# Antibody mutants against MJ0789

The target is the uncharacterized protein MJ0789 from Methanocaldococcus jannaschii.

Target sequence: MKVKIDYDYENDNLLVYKEGAKSKKTLDLDDILIDFDENGDVVGIEILNASKLFNVDKYDLLKNLIKFEAVGKITKDLITLNIKLYLLRRKKEIIKESVVKGLNTIGLKEGEVVIG

Starting antibody Fv, numbered sequentially along each chain: VH: EVQLVQSGAEVKKPGSSVKVSCKASGGTFRNYAYSWVRQAPGQGLEWMGGISPIFGSINYAQKFQGRVTITADESTSTAYMELSSLRSEDTAVYYCARSLLALMKTSKDYGSWGQGTLVTVSS VL: NFMLTQPHSVSESPGKTVTISCTRSSGSIGNSYVYWYQQRPGSAPTTVIYRDSNRQSGVPDRFSGSIDSSSNSASLTISGLKTEDEADYYCQSTKGGATYWVFGGGTKLTVL

Predicted structure:
């Protein structure tokens, strides 16, 4: 299955997902939704208000986004995500990062996740 | 087939050090955590420590804290374990093992083991 | 810190079913994934079950893993026992993440 990156300009939503995969659980970290399958693997991440979260122009997300990477650490109580967007502006690569934290409200197993 | 290939057997004197390598093939190196596990003759598996290259995090078993150093080199897809101040009780087969992190990509190898490295400590 | 306790040995006849337990001493068994490894004499361990109940590629359907929250334990069940199943079996879990492992003491399975 292939990983896809879709940006919804009108709603400012960035979606990264595994094409054809089925979600069993969704973790809600306010502006970030993470979908997991029945085996505990990540099948999707949705970033609401993405231009605001990364302080980037919506047009850059629409036209210039070339790569998405995120890594996360899950503990019993807390989830931390470190998210990187790779943008190509005037042939220069620019990296925008954000660290997002939230509560492990759905009882995910302790461990590490790699997205992108 | 995905494999973890370890360096060859070693004979060491008490008080010296040994460094065992574990080269990963197949799969993306950064997508795994790597552990070192030893097994003395006739004994069970004993966890020594582990590393996650992508997070740069390292943990050591308390018994080996101060004597063991675990490293990883992403450019060569190789994990290393060094054990210092060797004693005869350190005679064992040393294994590397890996476990797959939660990914968006499909993988066929959720965990595999190296062939083992016999380290014999004798005077 | 917690311990995983396995029976020292189990035995059963060919064609029958055996269950090997793995009991966690403190904290919930459900906090972390449980793995099961098979080790035949003279060989490196191999993964049988990953993430509680999933079979590694190439492992026969007669091997299954399960979690029982009420007894705070994991189990490996082998049905239709074959003489080739005679081996040592280890459970393993994690603390905090994939870089801190805890092993059970191992169980010697004898197929009579």
């Amino acid at each position: 299955m292939k990983v896809k990156i879709d940006y919804d300009y009108e709603n400012d939503n960035l979606l990264v997902y595994k094409e054809g995969a089925k979600s069993k659980k969704t973790l809600d970290l306010d502006d970030i939704l993470i979908d997991f399958d029945e085996n505990g693997d990540v099948v999707g991440i949705e970033i609401l208000n993405a231009s605001k979260l990364f302080n980037v122009d919506k047009y850059d997300l629409l036209k210039n986004l070339i790569k998405f990477e995120a890594v996360g650490k899950i503990t019993k109580d807390l989830i931390t995500l470190n998210i990187k967007l790779y943008l190509l502006r005037r042939k220069k690569e620019i990296i925008k990062e954000s660290v997002v934290k939230g509560l492990n409200t759905i009882g995910l197993k302790e461990g590490e996740v790699v997205i992108g | 087939e995905v494999q973890l290939v370890q360096s060859g057997a070693e004979v060491k004197k008490p008080g010296s050090s040994v460094k065992v390598s574990c080269k990963a093939s197949g799969g993306t190196f950064r997508n795994y955590a790597y552990s070192w596990v030893r097994q003395a003759p006739g004994q069970g598996l004993e966890w020594m420590g582990g590393i996650s290259p992508i997070f740069g995090s390292i943990n050591y078993a308390q018994k080996f804290q101060g004597r063991v150093t675990i490293t990883a080199d992403e450019s060569t897809s190789t994990a290393y374990m060094e054990l210092s101040s060797l004693r005869s009780e350190d005679t064992a087969v040393y294994y590397c093992a890996r476990s797959l992190l939660a990914l968006m990509k499909t993988s066929k190898d959720y965990g595999s083991w190296g062939q083992g490295t016999l380290v014999t400590v004798s005077s | 810190n917690f311990m995983l306790t396995q029976p020292h040995s189990v035995s059963e006849s060919p064609g029958k079913t055996v269950t090997i337990s793995c009991t966690r001493s403190s904290g919930s068994i459900g906090n972390s994934y449980v793995y099961w490894y098979q080790q035949r004499p003279g060989s490196a361990p191999t993964t049988v079950i990953y993430r509680d109940s999933n079979r590694q590629s190439g492992v026969p359907d007669r091997f299954s893993g399960s979690i029982d929250s009420s007894s705070n334990s994991a189990s490996l069940t082998i049905s239709g026992l074959k003489t080739e199943d005679e081996a040592d079996y280890y459970c393993q879990s994690t603390k905090g993440g994939a870089t801190y492992w805890v092993f059970g003491g191992g169980t010697k399975l004898t197929v009579l």

Every structure and outcome below is a computed prediction, and none comes from a laboratory measurement.

## 1. Heavy A102V

Heavy Ala102, in CDR-H3, forms backbone hydrogen bonds with target Glu112 and Val114 and rests against target Val113. Is A102V a favourable change for binding?

Prediction: No, it is strongly unfavourable, and the starting design remains the baseline. The mutant cannot be placed reliably on the target, so its contacts are unknown. Valine branches right beside the backbone, which may disturb the pairing with the target strand.

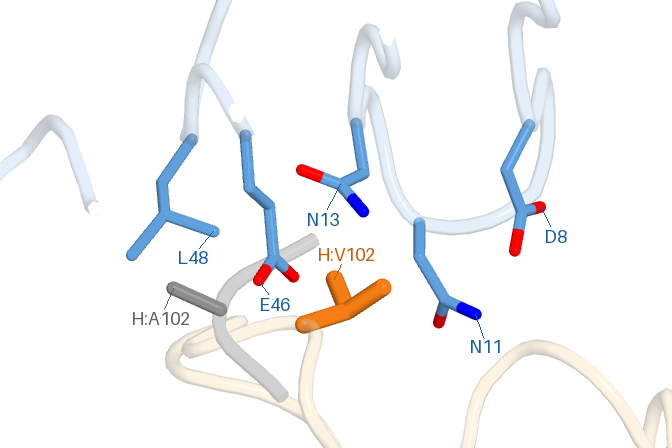
Heavy A102V in overlay, with the old side chain gray, the new one orange, and target residues including Asp8, Asn11 and Glu46 blue. These views use one predicted model apiece and draw its polar contacts as dashes; the text counts only contacts that most of the models share.

## 2. Heavy A102L, heavy T106K and light G97H

Heavy Ala102 pairs with the target strand, heavy Thr106 hydrogen-bonds to target Lys18, and light Gly97 in CDR-L3 grazes target Gly111 and Glu112. Is binding enhanced by combining A102L, T106K and G97H?

Prediction: No, it is greatly diminished, and the baseline stands. No dependable complex emerges. The new lysine might repel target Lys18, but the mutations cannot be judged separately.

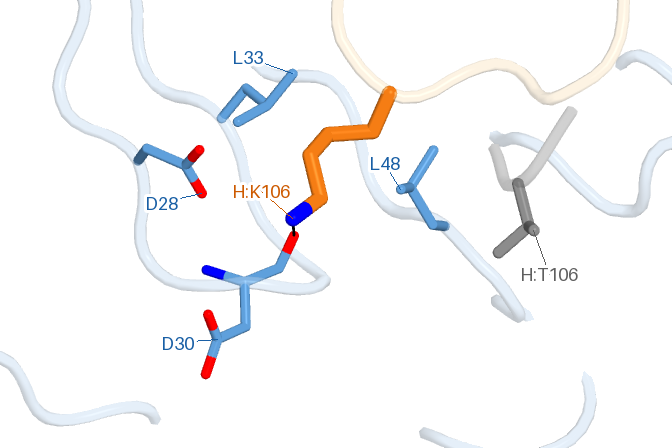
Heavy T106K in overlay, with target Asp28, Asp30, Leu33 and Leu48.

## 3. Heavy M104H

Heavy Met104, in CDR-H3, nestles among target Val3, Val16, Tyr17, Lys18, Val42, Val43 and Ile115, while its backbone hydrogen-bonds to target Lys18 and Val114. Should M104H be avoided?

Prediction: Yes, binding drops sharply, and the mutant is set aside. Its position on the target is uncertain. A rigid, polar ring probably suits this largely hydrophobic pocket less than flexible methionine does.

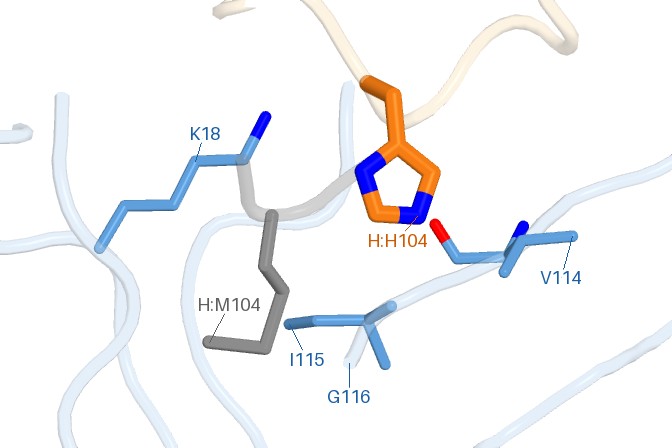
Heavy M104H in overlay, with target Lys18, Val114, Ile115 and Gly116.

## 4. Heavy A102K

Heavy Ala102 lies along target Glu112 to Val114, held through its backbone. Could A102K, with its long, charged side chain, be favourable?

Prediction: It is neutral, and alanine stays. Heavy Lys102 lies against target Val114 and Gly116 and hydrogen-bonds to the latter's backbone. Heavy Arg30 gains a salt bridge with target Glu69, but alanine's backbone pairing is gone, so gains and losses may cancel. Length alone seems no obstacle here.

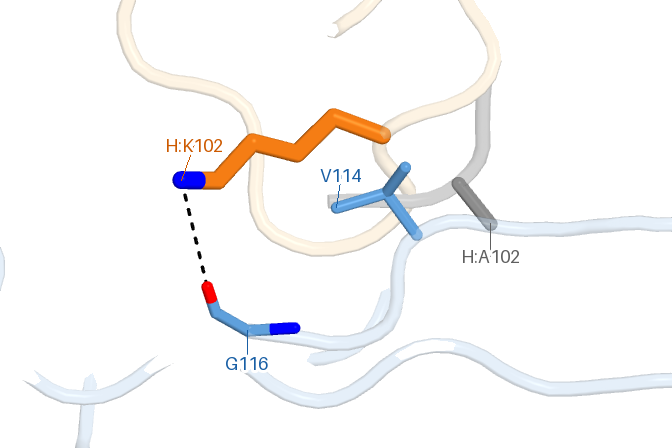
Heavy A102K in overlay, with target Val114 and Gly116.

## 5. Heavy R30V, heavy A102K and light N54T

Heavy Arg30 in CDR-H1 brushes target Glu69 and Val114, heavy Ala102 pairs with the target strand, and light Asn54 in CDR-L2 just reaches target Asn39. Do R30V, A102K and N54T together enhance binding?

Prediction: No, it is much diminished, and none is kept. There is no trustworthy structure to inspect. Since A102K alone is neutral, the loss probably involves the other mutations or their combination with it.

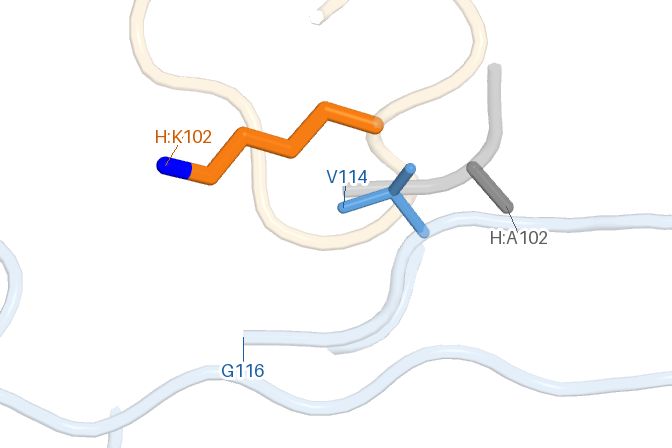
Heavy A102K in an overlay of the triple mutant, with target Val114 and Gly116.

## 6. Light A98K

Light Ala98, in CDR-L3, hydrogen-bonds through its backbone to target Glu112. Should A98K be avoided?

Prediction: Not necessarily; it is neutral, and the baseline is unchanged. The lysine finds no lasting partner. Heavy Ala102 loses its strand pairing, while heavy Ser52 gains a hydrogen bond to target Glu112 and heavy Arg30 a salt bridge with target Glu69, perhaps in compensation.

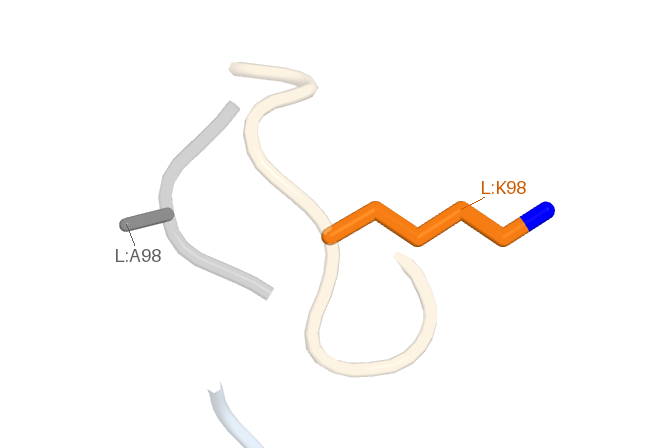
Light A98K in overlay, with no target residue near enough to draw.

## 7. Heavy T106D

Heavy Thr106, in CDR-H3, is an uncharged hydrogen-bond partner for target Lys18. Is T106D a favourable change?

Prediction: Yes, it is favourable, and this mutant becomes the baseline. Heavy Asp106 forms a salt bridge with target Lys18 and a hydrogen bond to the backbone of target Met1. The likely benefit is a negative charge placed beside a positive one with little added bulk.

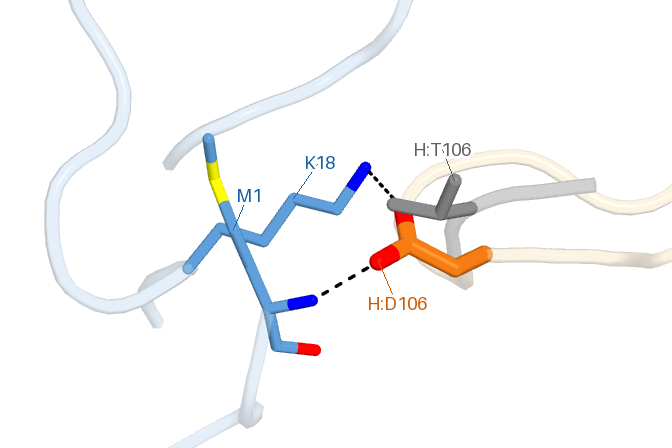
Heavy T106D with target Met1 and Lys18.

## 8. Heavy R30K

In this baseline, heavy Arg30 makes only glancing contact with target Glu69. Is binding enhanced by R30K?

Prediction: No, it is essentially unaltered, and arginine stays. The lysine has no persistent target contact, while heavy Tyr110 picks up a hydrogen bond to target Asp41. Exchanging positive side chains at the rim of the interface probably matters little.

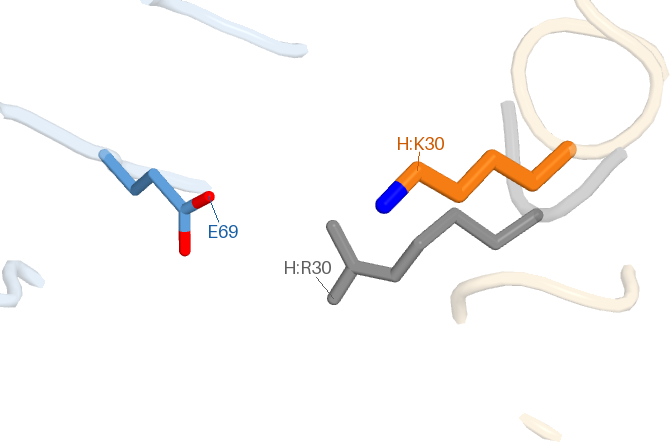
Heavy R30K with target Glu69.

## 9. Heavy M104I

Heavy Met104 now sits among target Val3, Val16, Tyr17, Val42, Gly44 and Ile115. Should M104I, which keeps the position hydrophobic, be avoided?

Prediction: Yes, binding drops, so methionine is retained. Isoleucine still meets target Val3, Val42 and Ile115 but misses the rest, and heavy Asp106 loses its salt bridge with target Lys18. The pocket appears to need reach as well as a nonpolar surface.

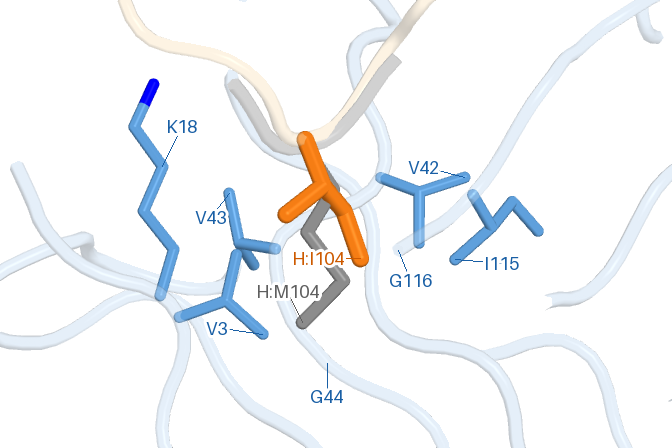
Heavy M104I with target residues including Val3, Val42 and Ile115.

## 10. Heavy L101W, heavy D106E and light G96R

Heavy Leu101 in CDR-H3 leans on target Val114, heavy Asp106 engages target Met1 and Lys18, and light Gly96 in CDR-L3 skims target Glu110 and Gly111. Are L101W, D106E and G96R favourable together?

Prediction: No, they are highly unfavourable, and the baseline holds. No clear binding arrangement results. Every replacement is larger, so crowding is plausible, though no single mutation can be blamed.

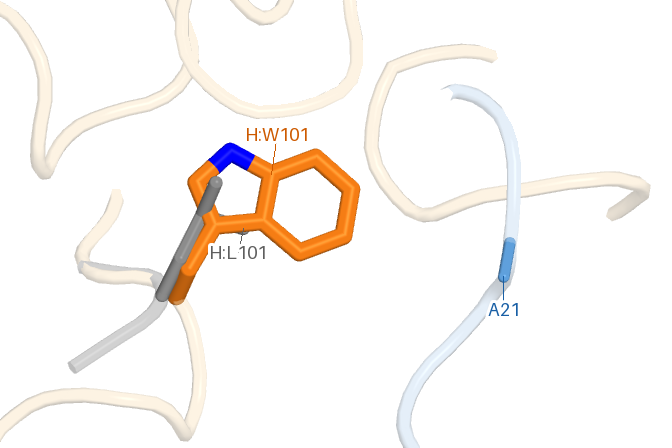
Heavy L101W in overlay, with target Ala21.

## 11. Heavy L103F, light N54T and light T99H

Heavy Leu103 in CDR-H3 sits loosely against target Asp41, Val42 and Val114. Light Asn54 grazes target Asn39, and light Thr99 in CDR-L3 has no regular target partner. Is binding enhanced by L103F with N54T and T99H?

Prediction: No, it is severely diminished, and all are discarded. The modelled complex is too uncertain to explain why. Light N54T also appears in mutant 5, but in neither case is its effect isolated.

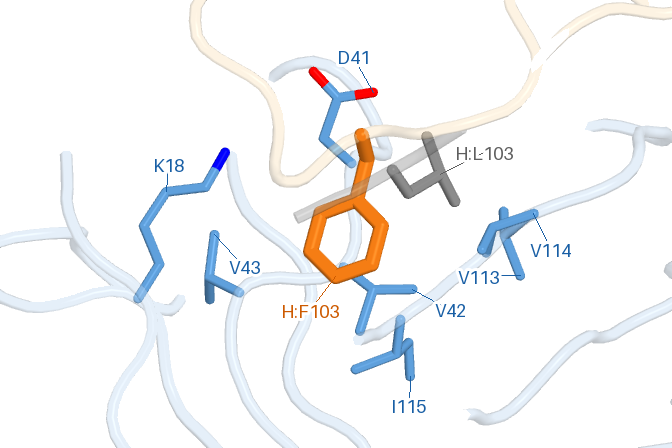
Heavy L103F with target residues including Asp41, Val42 and Val114.

## 12. Light N54Q

Light Asn54 lies just within reach of target Asn39. Should N54Q, which lengthens the side chain by one carbon, be avoided?

Prediction: Not necessarily; it is neutral and is not carried forward. Glutamine rests against target Asn39 and hydrogen-bonds to it, while heavy Ile54 in CDR-H2 loses contact with target Val114. A peripheral hydrogen bond may add little because it replaces bonds to water.

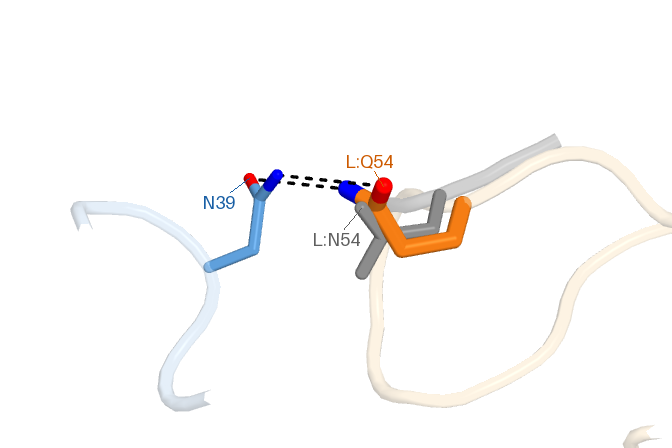
Light N54Q with target Asn39.

## 13. Heavy M104V

Heavy Met104 extends into the pocket that includes target Val3, Val16, Tyr17 and Val42. Would M104V be a favourable change?

Prediction: No, it is very unfavourable, and methionine remains. Valine touches only target Val114, and heavy Asp106 loses its bonds to target Met1 and Lys18. Heavy Leu103 now meets target Phe36, Ile74 and Leu108, suggesting that the loop sits differently in this mutant.

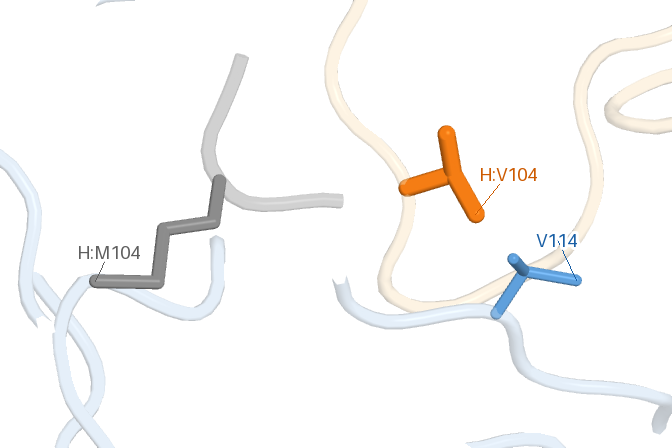
Heavy M104V in overlay, with target Val114.

## 14. Heavy A102W

In the current baseline, heavy Ala102 only brushes target Val114. Is binding enhanced by the much larger side chain of A102W?

Prediction: No, it is diminished, and alanine is kept. Tryptophan makes just faint contact with target Val114 and Gly116. Heavy Ile54 loses target Val114, and heavy Asp106 comes close to the like charge of target Asp41. The ring seems to unsettle the interface while contributing little packing.

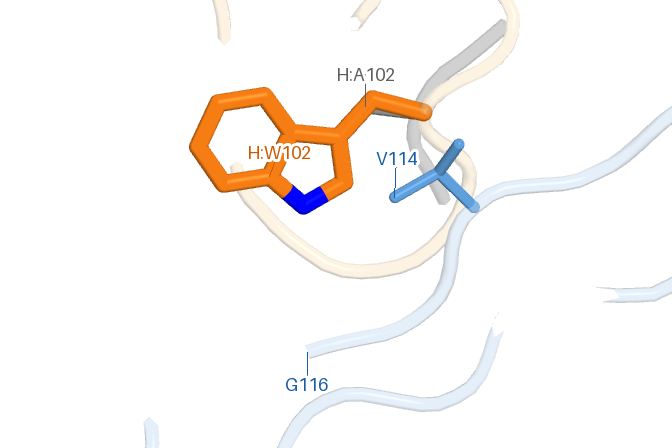
Heavy A102W with target Val114 and Gly116.

## 15. Heavy M104V, light G30S and light G97S

Heavy Met104 fills the hydrophobic pocket, light Gly30 in CDR-L1 makes a backbone hydrogen bond to target Lys109, and light Gly97 skims target Gly111 and Glu112. Should the combination of M104V, G30S and G97S be avoided?

Prediction: Yes, binding drops, and the baseline stands. Heavy Val104 touches target Val42, Ile115 and Gly116, and heavy Asp106 again loses its partners. Light Ser30 keeps the backbone bond, while light Ser97 adds a hydrogen bond to target Glu112. The loss is smaller than with M104V alone, so one or both serines may partly compensate.

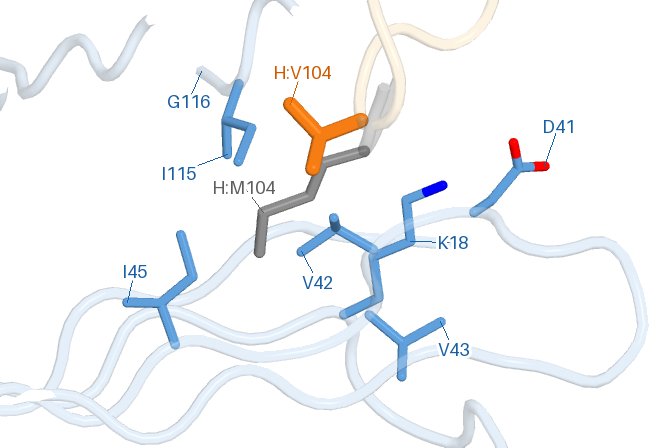
Heavy M104V with target residues including Val42, Ile115 and Gly116.

## 16. Heavy L103V

Heavy Leu103 has only marginal contact with target Asp41, Val42 and Val114. Is L103V a favourable change?

Prediction: Yes, it is favourable, and it joins heavy T106D in the baseline. The backbone of heavy Val103 hydrogen-bonds to target Asp41 and Val42, and the residue presses against target Val114. Heavy Tyr110 also bonds to target Asp41. Valine's preference for an extended backbone may help seat this version of the loop.

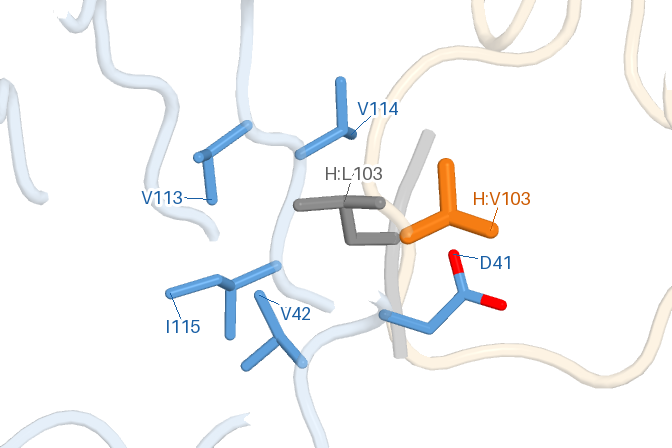
Heavy L103V with target residues including Asp41, Val42 and Val114.

## 17. Heavy V103L, heavy K105S and light A98Y

Heavy Val103 bonds to target Asp41 and Val42, heavy Lys105 in CDR-H3 grazes target Lys18 and Gly116, and the backbone of light Ala98 bonds to target Glu112. Is binding enhanced by the reversion V103L together with K105S and A98Y?

Prediction: Yes, it is enhanced, and all three enter the baseline. Heavy Leu103 pairs with the backbones of target Val42 and Val114 and lies against target Val42 and Val113. The backbone of heavy Ser105 bonds to target Lys18, while light Tyr98 only brushes target Glu112 and Val113. In CDR-H2, heavy Phe55 gains target Val113 and Val114 and heavy Ser57 bonds to target Glu112, although some other packing is lost.

Removing a positive charge near target Lys18 may let the loop settle closer, but the gain cannot be assigned to one mutation.

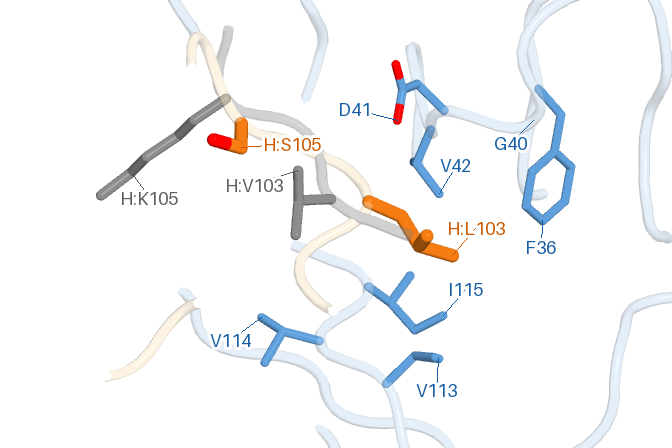
Heavy V103L and K105S with target residues including Asp41, Val42, Val113 and Val114.

## 18. Light Y33E

Light Tyr33, in CDR-L1, lies against target Lys109. Should Y33E, which offers that lysine an opposite charge, be avoided?

Prediction: Yes, binding drops, and tyrosine stays. Glutamate touches target Lys109 without forming a salt bridge, and heavy Met104 loses target Val16 and Tyr17. Light Asp52 already pairs with the lysine's charge, so a ring along its hydrocarbon stem is probably more useful than another acid.

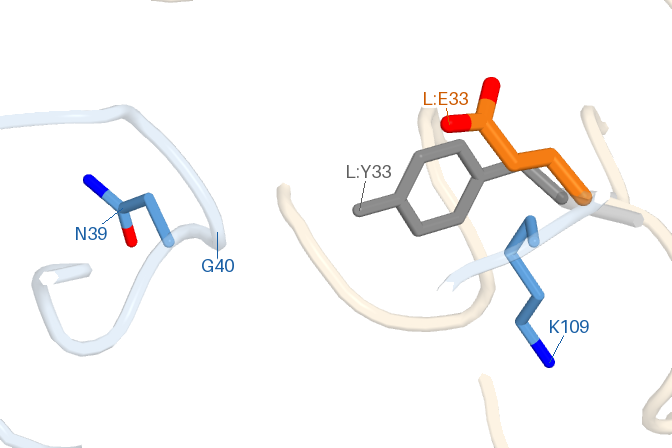
Light Y33E with target Asn39, Gly40 and Lys109.

## Which design ranks highest?

Mutant 17 is the best overall and is predicted to bind far better than the starting antibody. It carries heavy K105S, heavy T106D and light A98Y, with heavy position 103 back at leucine.

Final sequence: VH: EVQLVQSGAEVKKPGSSVKVSCKASGGTFRNYAYSWVRQAPGQGLEWMGGISPIFGSINYAQKFQGRVTITADESTSTAYMELSSLRSEDTAVYYCARSLLALMSDSKDYGSWGQGTLVTVSS VL: NFMLTQPHSVSESPGKTVTISCTRSSGSIGNSYVYWYQQRPGSAPTTVIYRDSNRQSGVPDRFSGSIDSSSNSASLTISGLKTEDEADYYCQSTKGGYTYWVFGGGTKLTVL

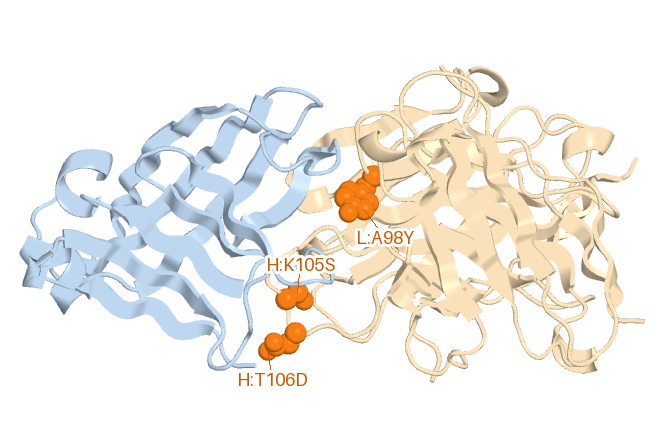
The whole final complex, target pale blue and antibody pale orange, with the side chains from heavy K105S, heavy T106D and light A98Y as orange spheres.

## What does this target want from a binder?

The predictions favour a CDR-H3 that pairs with the target's backbone at Val42 and Val114 and places a long, flexible, nonpolar side chain among target Val3, Val16, Tyr17 and Val42. Heavy Met104 does this better than histidine, isoleucine or valine. Heavy position 103 suits leucine or valine, depending on the accompanying mutations. Heavy Ile54, Phe55, Leu101 and Ala102 supply hydrophobic cover around target Val114.

Near target Lys18, the predictions favour aspartate at heavy 106, although its salt bridge is not among the final model's main contacts. Serine at heavy 105 and tyrosine at light 98 are supported only in combination. On the light chain, the best model retains the positive Arg51 opposite target Asp41, and the acidic Asp52 and aromatic Tyr33 around target Lys109.

For predicted binding, avoid shortening heavy Met104 or making it polar, putting valine or tryptophan at heavy 102, and trading light Tyr33 for glutamate. Conservative changes at the rim, such as heavy R30K and light N54Q, are expected to make little difference.